The target is a Shewanella protein of the nuclear transport factor 2 family. The site is a hydrophobic patch formed by strands, loops and part of a helix, with charged residues around its rim, and the binder is an antibody Fv. Every complex described here is a model, and every binding outcome a prediction drawn from it rather than a measurement.

Target sequence: MVALPRVIQQYFKAVNQRDMSLFNTCMAADIQVQDEGETHQGIANVQAWQQASIARYQHRCHGISWRQQQTLWYVDTVVTGEFSASPLTLTIVFTLAQQLITQMEFR

Starting Fv: VH: EVHLLESGGNLVQPGGSLRLSCAASGFTFSLYIMSWVRQAPGKGLEWVSGVNHDGSRTDYADAVKGRFTITRDNSKNTLYLQMNSLRAEDTAIYYCAKAKSYFGPSAPYSWGQGTLVTVSS VL: DIQMTQSPSSLSASVGDRVTITCQASQDIKDRLAWYQQKPGKAPELRIYDATKLRTGVPSRFSGSGSGTDFTFTISSLQPEDIATYYCQQYYSSLLTFGPGTKVDIK

Computed backbone of the complex, before any changes:
Amino acid sequence: MVALPRVIQQYFKAVNQRDMSLFNTCMAADIQVQDEGETHQGIANVQAWQQASIARYQHRCHGISWRQQQTLWYVDTVVTGEFSASPLTLTIVFTLAQQLITQMEFR
Amino acid sequence: EVHLLESGGNLVQPGGSLRLSCAASGFTFSLYIMSWVRQAPGKGLEWVSGVNHDGSRTDYADAVKGRFTITRDNSKNTLYLQMNSLRAEDTAIYYCAKAKSYFGPSAPYSWGQGTLVTVSS
Amino acid sequence: DIQMTQSPSSLSASVGDRVTITCQASQDIKDRLAWYQQKPGKAPELRIYDATKLRTGVPSRFSGSGSGTDFTFTISSLQPEDIATYYCQQYYSSLLTFGPGTKVDIK
């Protein structure tokens, strides 16, 4: 099993610790997040999205399995929190460049 | 593009049964709460039933409890409604709807065009 | 379950008029309230969710306000294409319920 890239590990740590400083260090300036049919473009919008989601759902995430295809990392992730579907397993697809996350898609 | 297509609506006699289907595409079906909403001719909207992402939790309006069963098949991206012991008051257009958020409870967000069920003797 | 009421049941207004529809819940539902527009012969379309948030692509003349038990839907300047029936709907409970609807016509 391939090792999960450090930047993705730090992303999960940042979310779980509510550490927006660490979160920002994981992201490219032009980060794009696709979640729940919406697109959040740029670090300011992605920060706002992440903070609002945490405030609403108080969620925690951890990767349970992953695979790499080209520059894409498919990480099966268990999400727990204050929502009726908890625990929920979904796949986060990360695109990495130069040890930063440039795109995330929640599938 | 989210697309929901209902089918299976028909004319049936009171006491009869029907199974409705809703084919889904354009989103990760297995993440979202799905629901059925109906509308009798000339009347308002009435939520019928909902099912969570993996089918492990279902909810029903009192009017249909014990007669209707909601299920989903995530391998086929399809939502179902089994309707038994049908009554005249079940006559309606039945809509399939996808929730806004996968962190339910959440508003029905994307809707199909509906399928007509007519219960008449 | 949570009962929803709406007022008025119908109204007629001129193009350009401000239109206000109210919705009441039988208990505190926080901001878990959606507003739908349904044109004759068509499926309902969500316009507002979480009481005040516009769905992407919804014209800015539509707005929602309120929390708790009392909610208001407003069209700031009625247009001919706004002829429809409008429904409120709570999703605070997993047993979703709709209001009875408000039919909006042009004089």

Numbering is sequential along each chain, with no antibody scheme. Binder residues are marked heavy or light, and unmarked residues are the target's.

In the starting design, heavy F103 of CDR-H3 rests against Y57, V79, F83 and L88. Beside it, heavy S101 and heavy Y102 reach an acidic stretch running from D35 to E38, while the light chain faces R56 on the helix. This design is the current lead until a candidate outranks it.

The first candidate is heavy H53R, at a CDR-H2 histidine that lies against A85 and L88. It ranks lower. The arginine keeps L88 and hydrogen-bonds to the T89 backbone, but it leaves A85, and heavy Y102 comes off L88. The new polar contacts probably do not repay the lost packing.

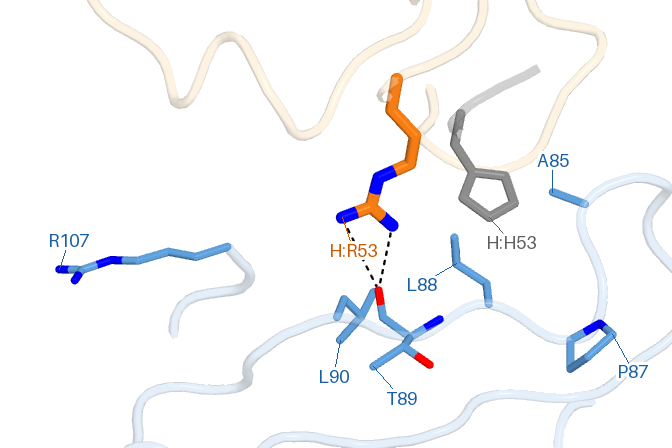
Heavy H53R near A85, L88 and T89, with the old side chain gray, the new one orange and target residues blue. Only one of the repeated predictions is pictured each time, with dashes for its possible hydrogen bonds; the description keeps to bonds found in a majority of the models.

Next come heavy S101P, F103L and Y109M, all in CDR-H3. The serine hydrogen-bonds to E36, the phenylalanine covers the hydrophobic patch, and the tyrosine grazes E38. Computed binding goes down sharply, and the Fv cannot be placed reliably. Proline removes a hydroxyl and constrains the loop, and leucine offers less surface than a ring, so either could contribute.

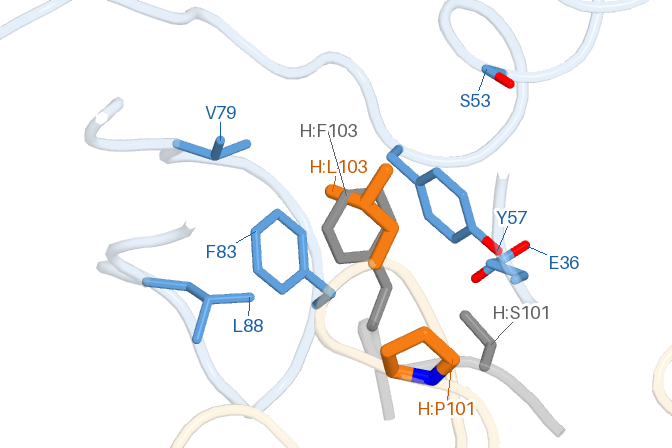
Heavy F103L and S101P, with E36, Y57, F83 and L88.

Heavy Y32H, H53F and S101Y are tried with light R32E. The three heavy residues respectively brush E36 and G37, contact A85 and L88, and hydrogen-bond to E36, while light R32 sits near the like-charged R56. The candidate is far inferior by the score, with no dependable pose to interpret. A tyrosine replacing the small serine might crowd E36, but the four effects cannot be separated.

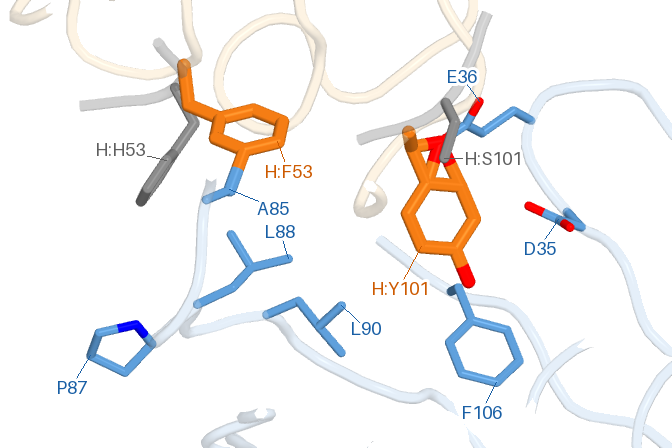
Heavy S101Y and H53F, with E36, A85 and L88.

Heavy T28E replaces a CDR-H1 threonine that leans on R107. The substitution is expected to reduce affinity. The glutamate makes no lasting target contact, and heavy G104 loses a hydrogen bond to S84. An acid near an arginine does not guarantee a salt bridge, and this one may prefer to stay solvated.

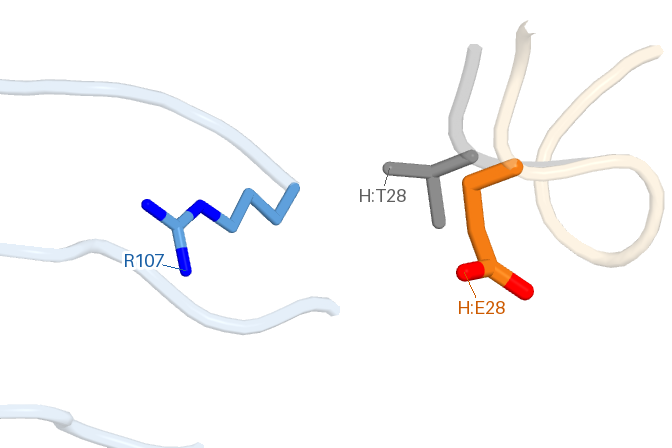
Heavy T28E and the target's R107.

Heavy L31N, K100R and Y102R come with light K53S. The leucine touches L90 and R107, heavy K100 skims E36 and E38, and the tyrosine hydrogen-bonds to D35 and E36 while covering L88 and L90. Light K53 has no regular partner. This candidate ranks far lower, and its pose is too uncertain for contacts to explain why.

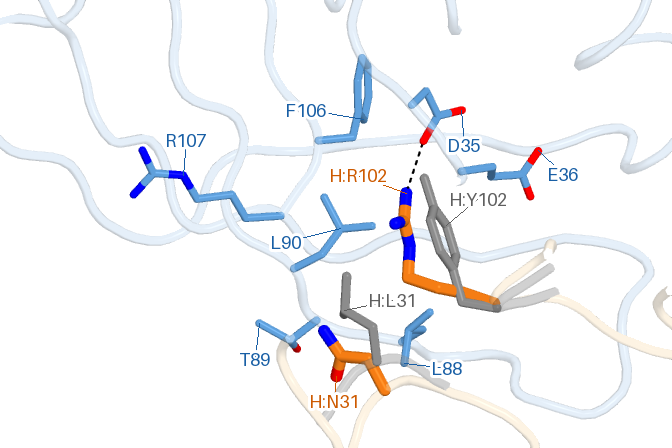
Heavy Y102R and L31N, with D35, L88, L90 and R107.

Another candidate combines heavy Y102R and F103Y with light K53N, changing the tyrosine that spans D35 to L90, the phenylalanine on the patch and the unengaged lysine. Computed binding goes up, and all three substitutions enter the current lead. Heavy R102 forms a salt bridge with D35 while still lying on L88 and L90, and heavy Y103 keeps a ring against Y57, F83 and L88. Light Y49 gains contact with E38, though CDR-H1 lets go of L90 and R107. Arginine plausibly suits this border between acidic and hydrophobic surface, but it was also in the previous candidate, so it cannot take the credit alone.

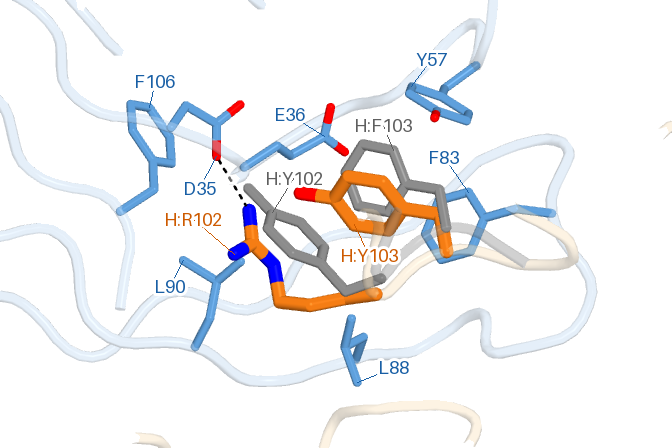
Heavy F103Y and Y102R, with D35, Y57, F83 and L88.

On that background, heavy Y109R is combined with light D31T and R32I. Heavy Y109 now touches G37 and hydrogen-bonds to its backbone, light D31 forms a salt bridge with R56, and light R32 lies alongside R56. The set is expected to reduce affinity greatly. The new arginine pairs with E38 and bonds to the E36 backbone, but heavy K100 loses those very interactions, and the light substitutions all but release R56. It looks as though one cation merely displaces another while a useful salt bridge disappears.

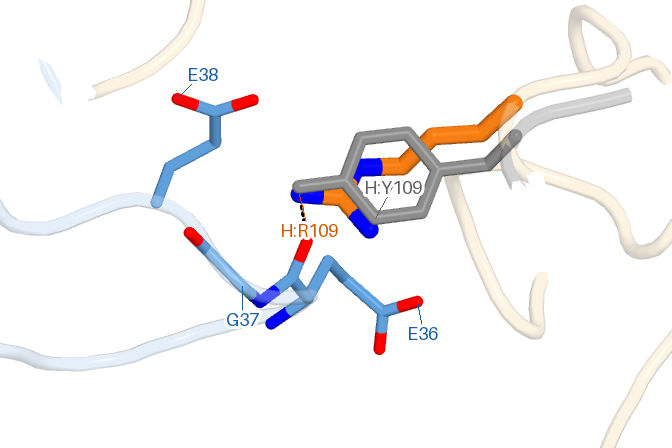
Heavy Y109R beside E36, G37 and E38.

Heavy Y103E alone changes the ring that sits on Y57, F83 and L88. Computed binding goes down steeply. The glutamate retains F83 and hydrogen-bonds to S84, but leaves Y57 and L88, and heavy K100 and S101 lose bonds to the acidic stretch. The likely cost is a negative charge on hydrophobic surface, close to the target's own acids.

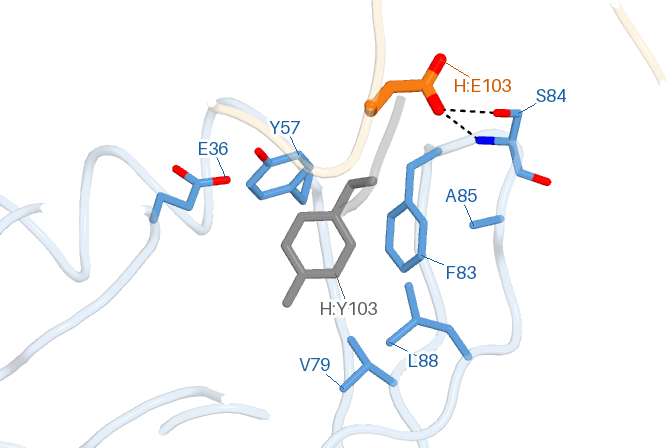
Heavy Y103E, with Y57, F83, S84 and L88.

Heavy L31E alters a CDR-H1 leucine that touches L88 in the current lead. By the score, it is inferior. The glutamate only grazes T89, so a hydrophobic contact appears to be given up for almost nothing.

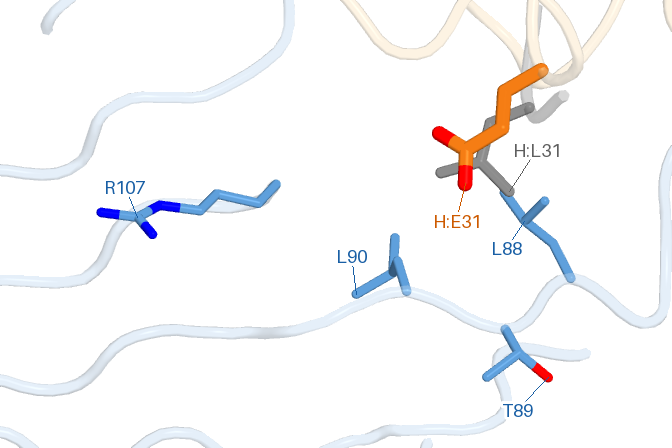
Heavy L31E near L88, T89 and R107.

Heavy Y109W is tried with light Y49W and T56Y. Heavy Y109 holds G37, the framework residue light Y49 rests on E38, and light T56 in CDR-L2 hydrogen-bonds to E38 and the T39 backbone. The candidate ranks lower. None of the new rings keeps a stable contact, suggesting that this edge accommodates added bulk poorly.

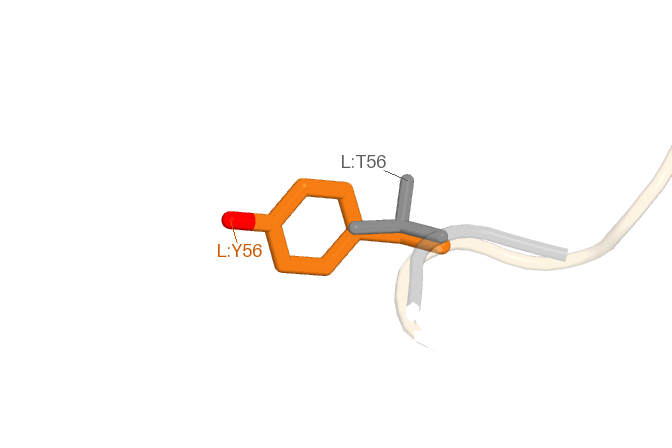
Light T56Y, with the old binder laid onto the new pose and no target residue close enough to draw.

Heavy Y109S changes the same G37-contacting tyrosine by itself. It is superior by the score and joins the current lead. The serine makes no persistent target contact, but light R55 gains a salt bridge with E38. The benefit is probably indirect, with the smaller side chain leaving room for that pair to meet.

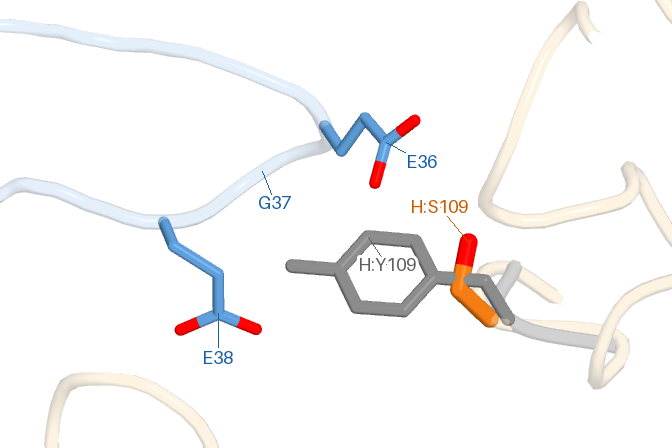
Heavy Y109S beside E36, G37 and E38.

Light Y49Q replaces the framework tyrosine lying against E38. This is expected to reduce affinity markedly, and no trustworthy pose emerges. Since tryptophan here also lost the contact, albeit among other substitutions, tyrosine's particular shape may be what supports the residues around E38.

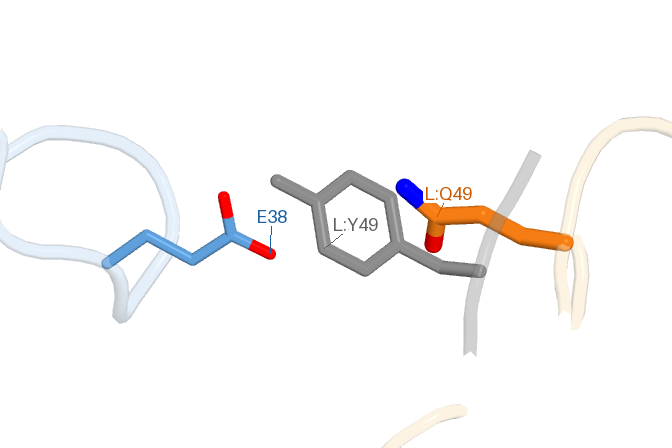
Light Y49Q and the target's E38.

Light R32Y changes the CDR-L1 arginine that touches R56 despite their like charges. Computed binding is essentially unchanged, and the current lead stays. The tyrosine lies against R56 and hydrogen-bonds to it. That looks more comfortable, and the contacts do not explain the absence of a gain.

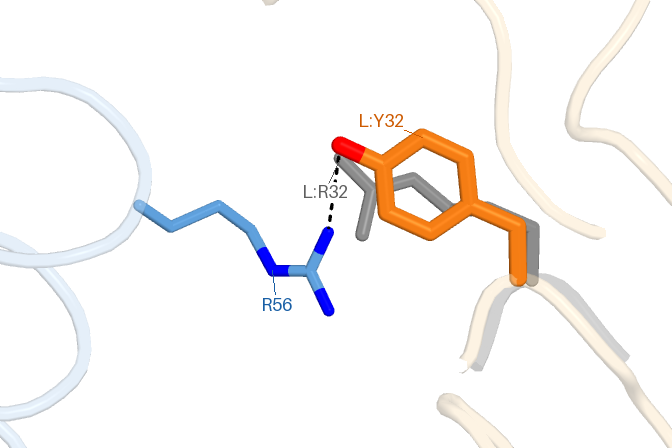
Light R32Y and the target's R56.

Light R32Y returns with light D50N and heavy P105I. The aspartate forms a salt bridge with R56, and the proline has no settled contact. This candidate ranks about level and is not kept. Both new light residues only brush R56, and the isoleucine finds no partner. Removing a repulsion and an attraction together may roughly cancel.

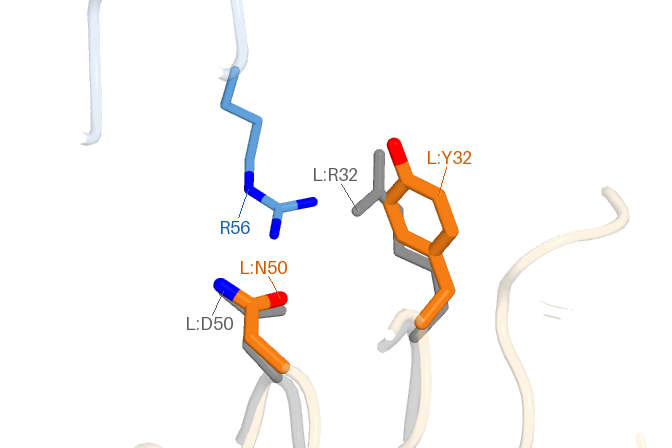
Light R32Y and D50N around R56.

Heavy P105I alone isolates the change at that unengaged CDR-H3 proline. Predicted affinity holds about steady, so the proline stays. The isoleucine also stays clear of the target, which suggests that this side chain contributes little directly.

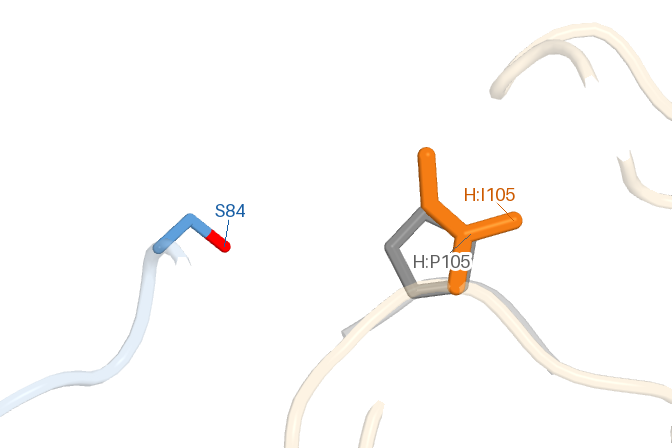
Heavy P105I near S84.

Heavy L31K, K100R and Y103R are then combined with light R32Y. The leucine now touches L90, the lysine holds E38 and the E36 backbone, the tyrosine covers the patch, and light R32 adjoins R56. The result ranks far lower. Heavy R103 forms salt bridges with D35 and E36 but leaves L88, heavy R100 shifts its charge pairing from E38 to E36, and heavy K31 reaches the T89 backbone. The extra polar bonds may not cover the cost of desolvating and crowding these cations.

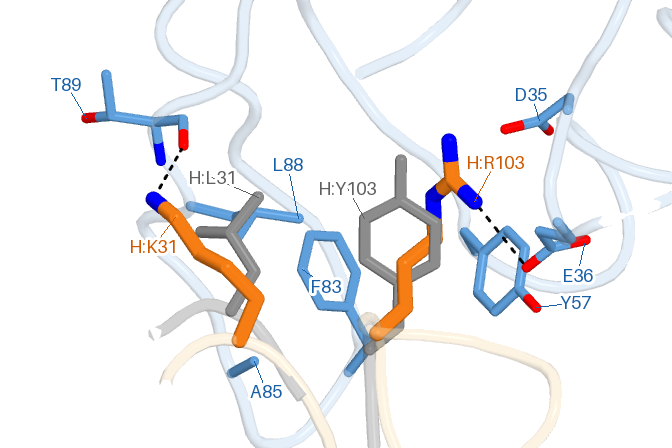
Heavy Y103R and L31K, with D35, E36, F83 and T89.

Heavy L31Q, H53M and Y103W, with light D31Q, replace residues that contact L90, A85, the patch and R56, respectively. Computed binding goes down a long way. The tryptophan covers the patch, including V79, the methionine keeps A85, and heavy Q31 reaches L88 and T89. However, light Q31 makes no salt bridge to R56, and heavy R102 loses its bridge to D35. Those losses may matter, so tryptophan itself is not ruled out.

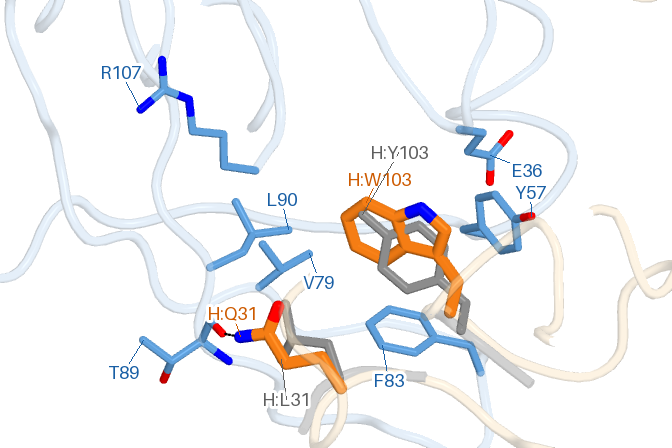
Heavy Y103W and L31Q, with Y57, V79, F83 and T89.

Heavy L31F and P108F are tried with light R32Y and D50N. The leucine touches L90, the proline has no regular partner, and both light residues engage R56. The combination is expected to enhance affinity and becomes the current lead. Light Y32 and light N50 both lie against R56, the asparagine adding a hydrogen bond, while heavy F31 only grazes R107 and heavy F108 makes no stable contact. Heavy R102 trades its D35 salt bridge for hydrogen bonds to the T89 and R107 backbones, and heavy Y103 gains a backbone bond with A85. The light pair was neutral alongside heavy P105I, so the phenylalanines may help by reseating the loops, although no variant isolates them.

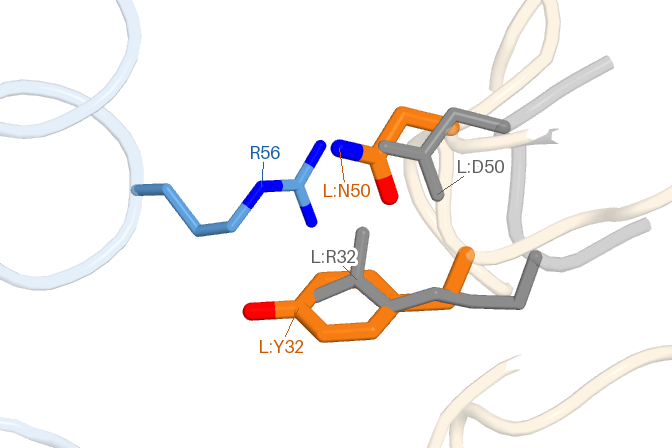
Light D50N and R32Y around R56.

This is the best design overall, ranking far higher than the start, with a confidently predicted interface. It carries heavy L31F, Y102R, F103Y, P108F and Y109S, and light R32Y, D50N and K53N.

Final Fv: VH: EVHLLESGGNLVQPGGSLRLSCAASGFTFSFYIMSWVRQAPGKGLEWVSGVNHDGSRTDYADAVKGRFTITRDNSKNTLYLQMNSLRAEDTAIYYCAKAKSRYGPSAFSSWGQGTLVTVSS VL: DIQMTQSPSSLSASVGDRVTITCQASQDIKDYLAWYQQKPGKAPELRIYNATNLRTGVPSRFSGSGSGTDFTFTISSLQPEDIATYYCQQYYSSLLTFGPGTKVDIK

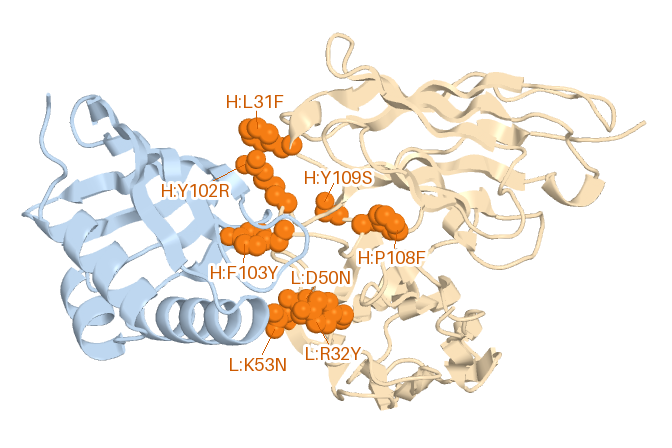
The whole final complex, with the target pale blue, the binder pale orange and side chains that differ from the start as orange spheres.

The predictions favor an aromatic ring at heavy 103, here a tyrosine covering Y57, V79, F83, L88 and L90. Next to it, heavy 102 suits a side chain that can lie on L88 and still reach polar partners, as arginine does. The acidic stretch is held by lysine at heavy 100 and a small hydroxyl at heavy 101, with light Y49 and light T56 around E38 and a small residue at heavy 109 apparently leaving room there. At R56, the favored arrangement keeps the acid at light 31, while light 32 and light 50 can be neutral residues that pack or hydrogen-bond.

The predictions disfavor charge at heavy 103, acids at heavy 28 or heavy 31, arginine at heavy 53, loss of the light Y49 ring and larger rings around E38. Across these models, a new salt bridge or hydrogen bond is a poor guide by itself, and has to be weighed against the packing and charge pairs it displaces.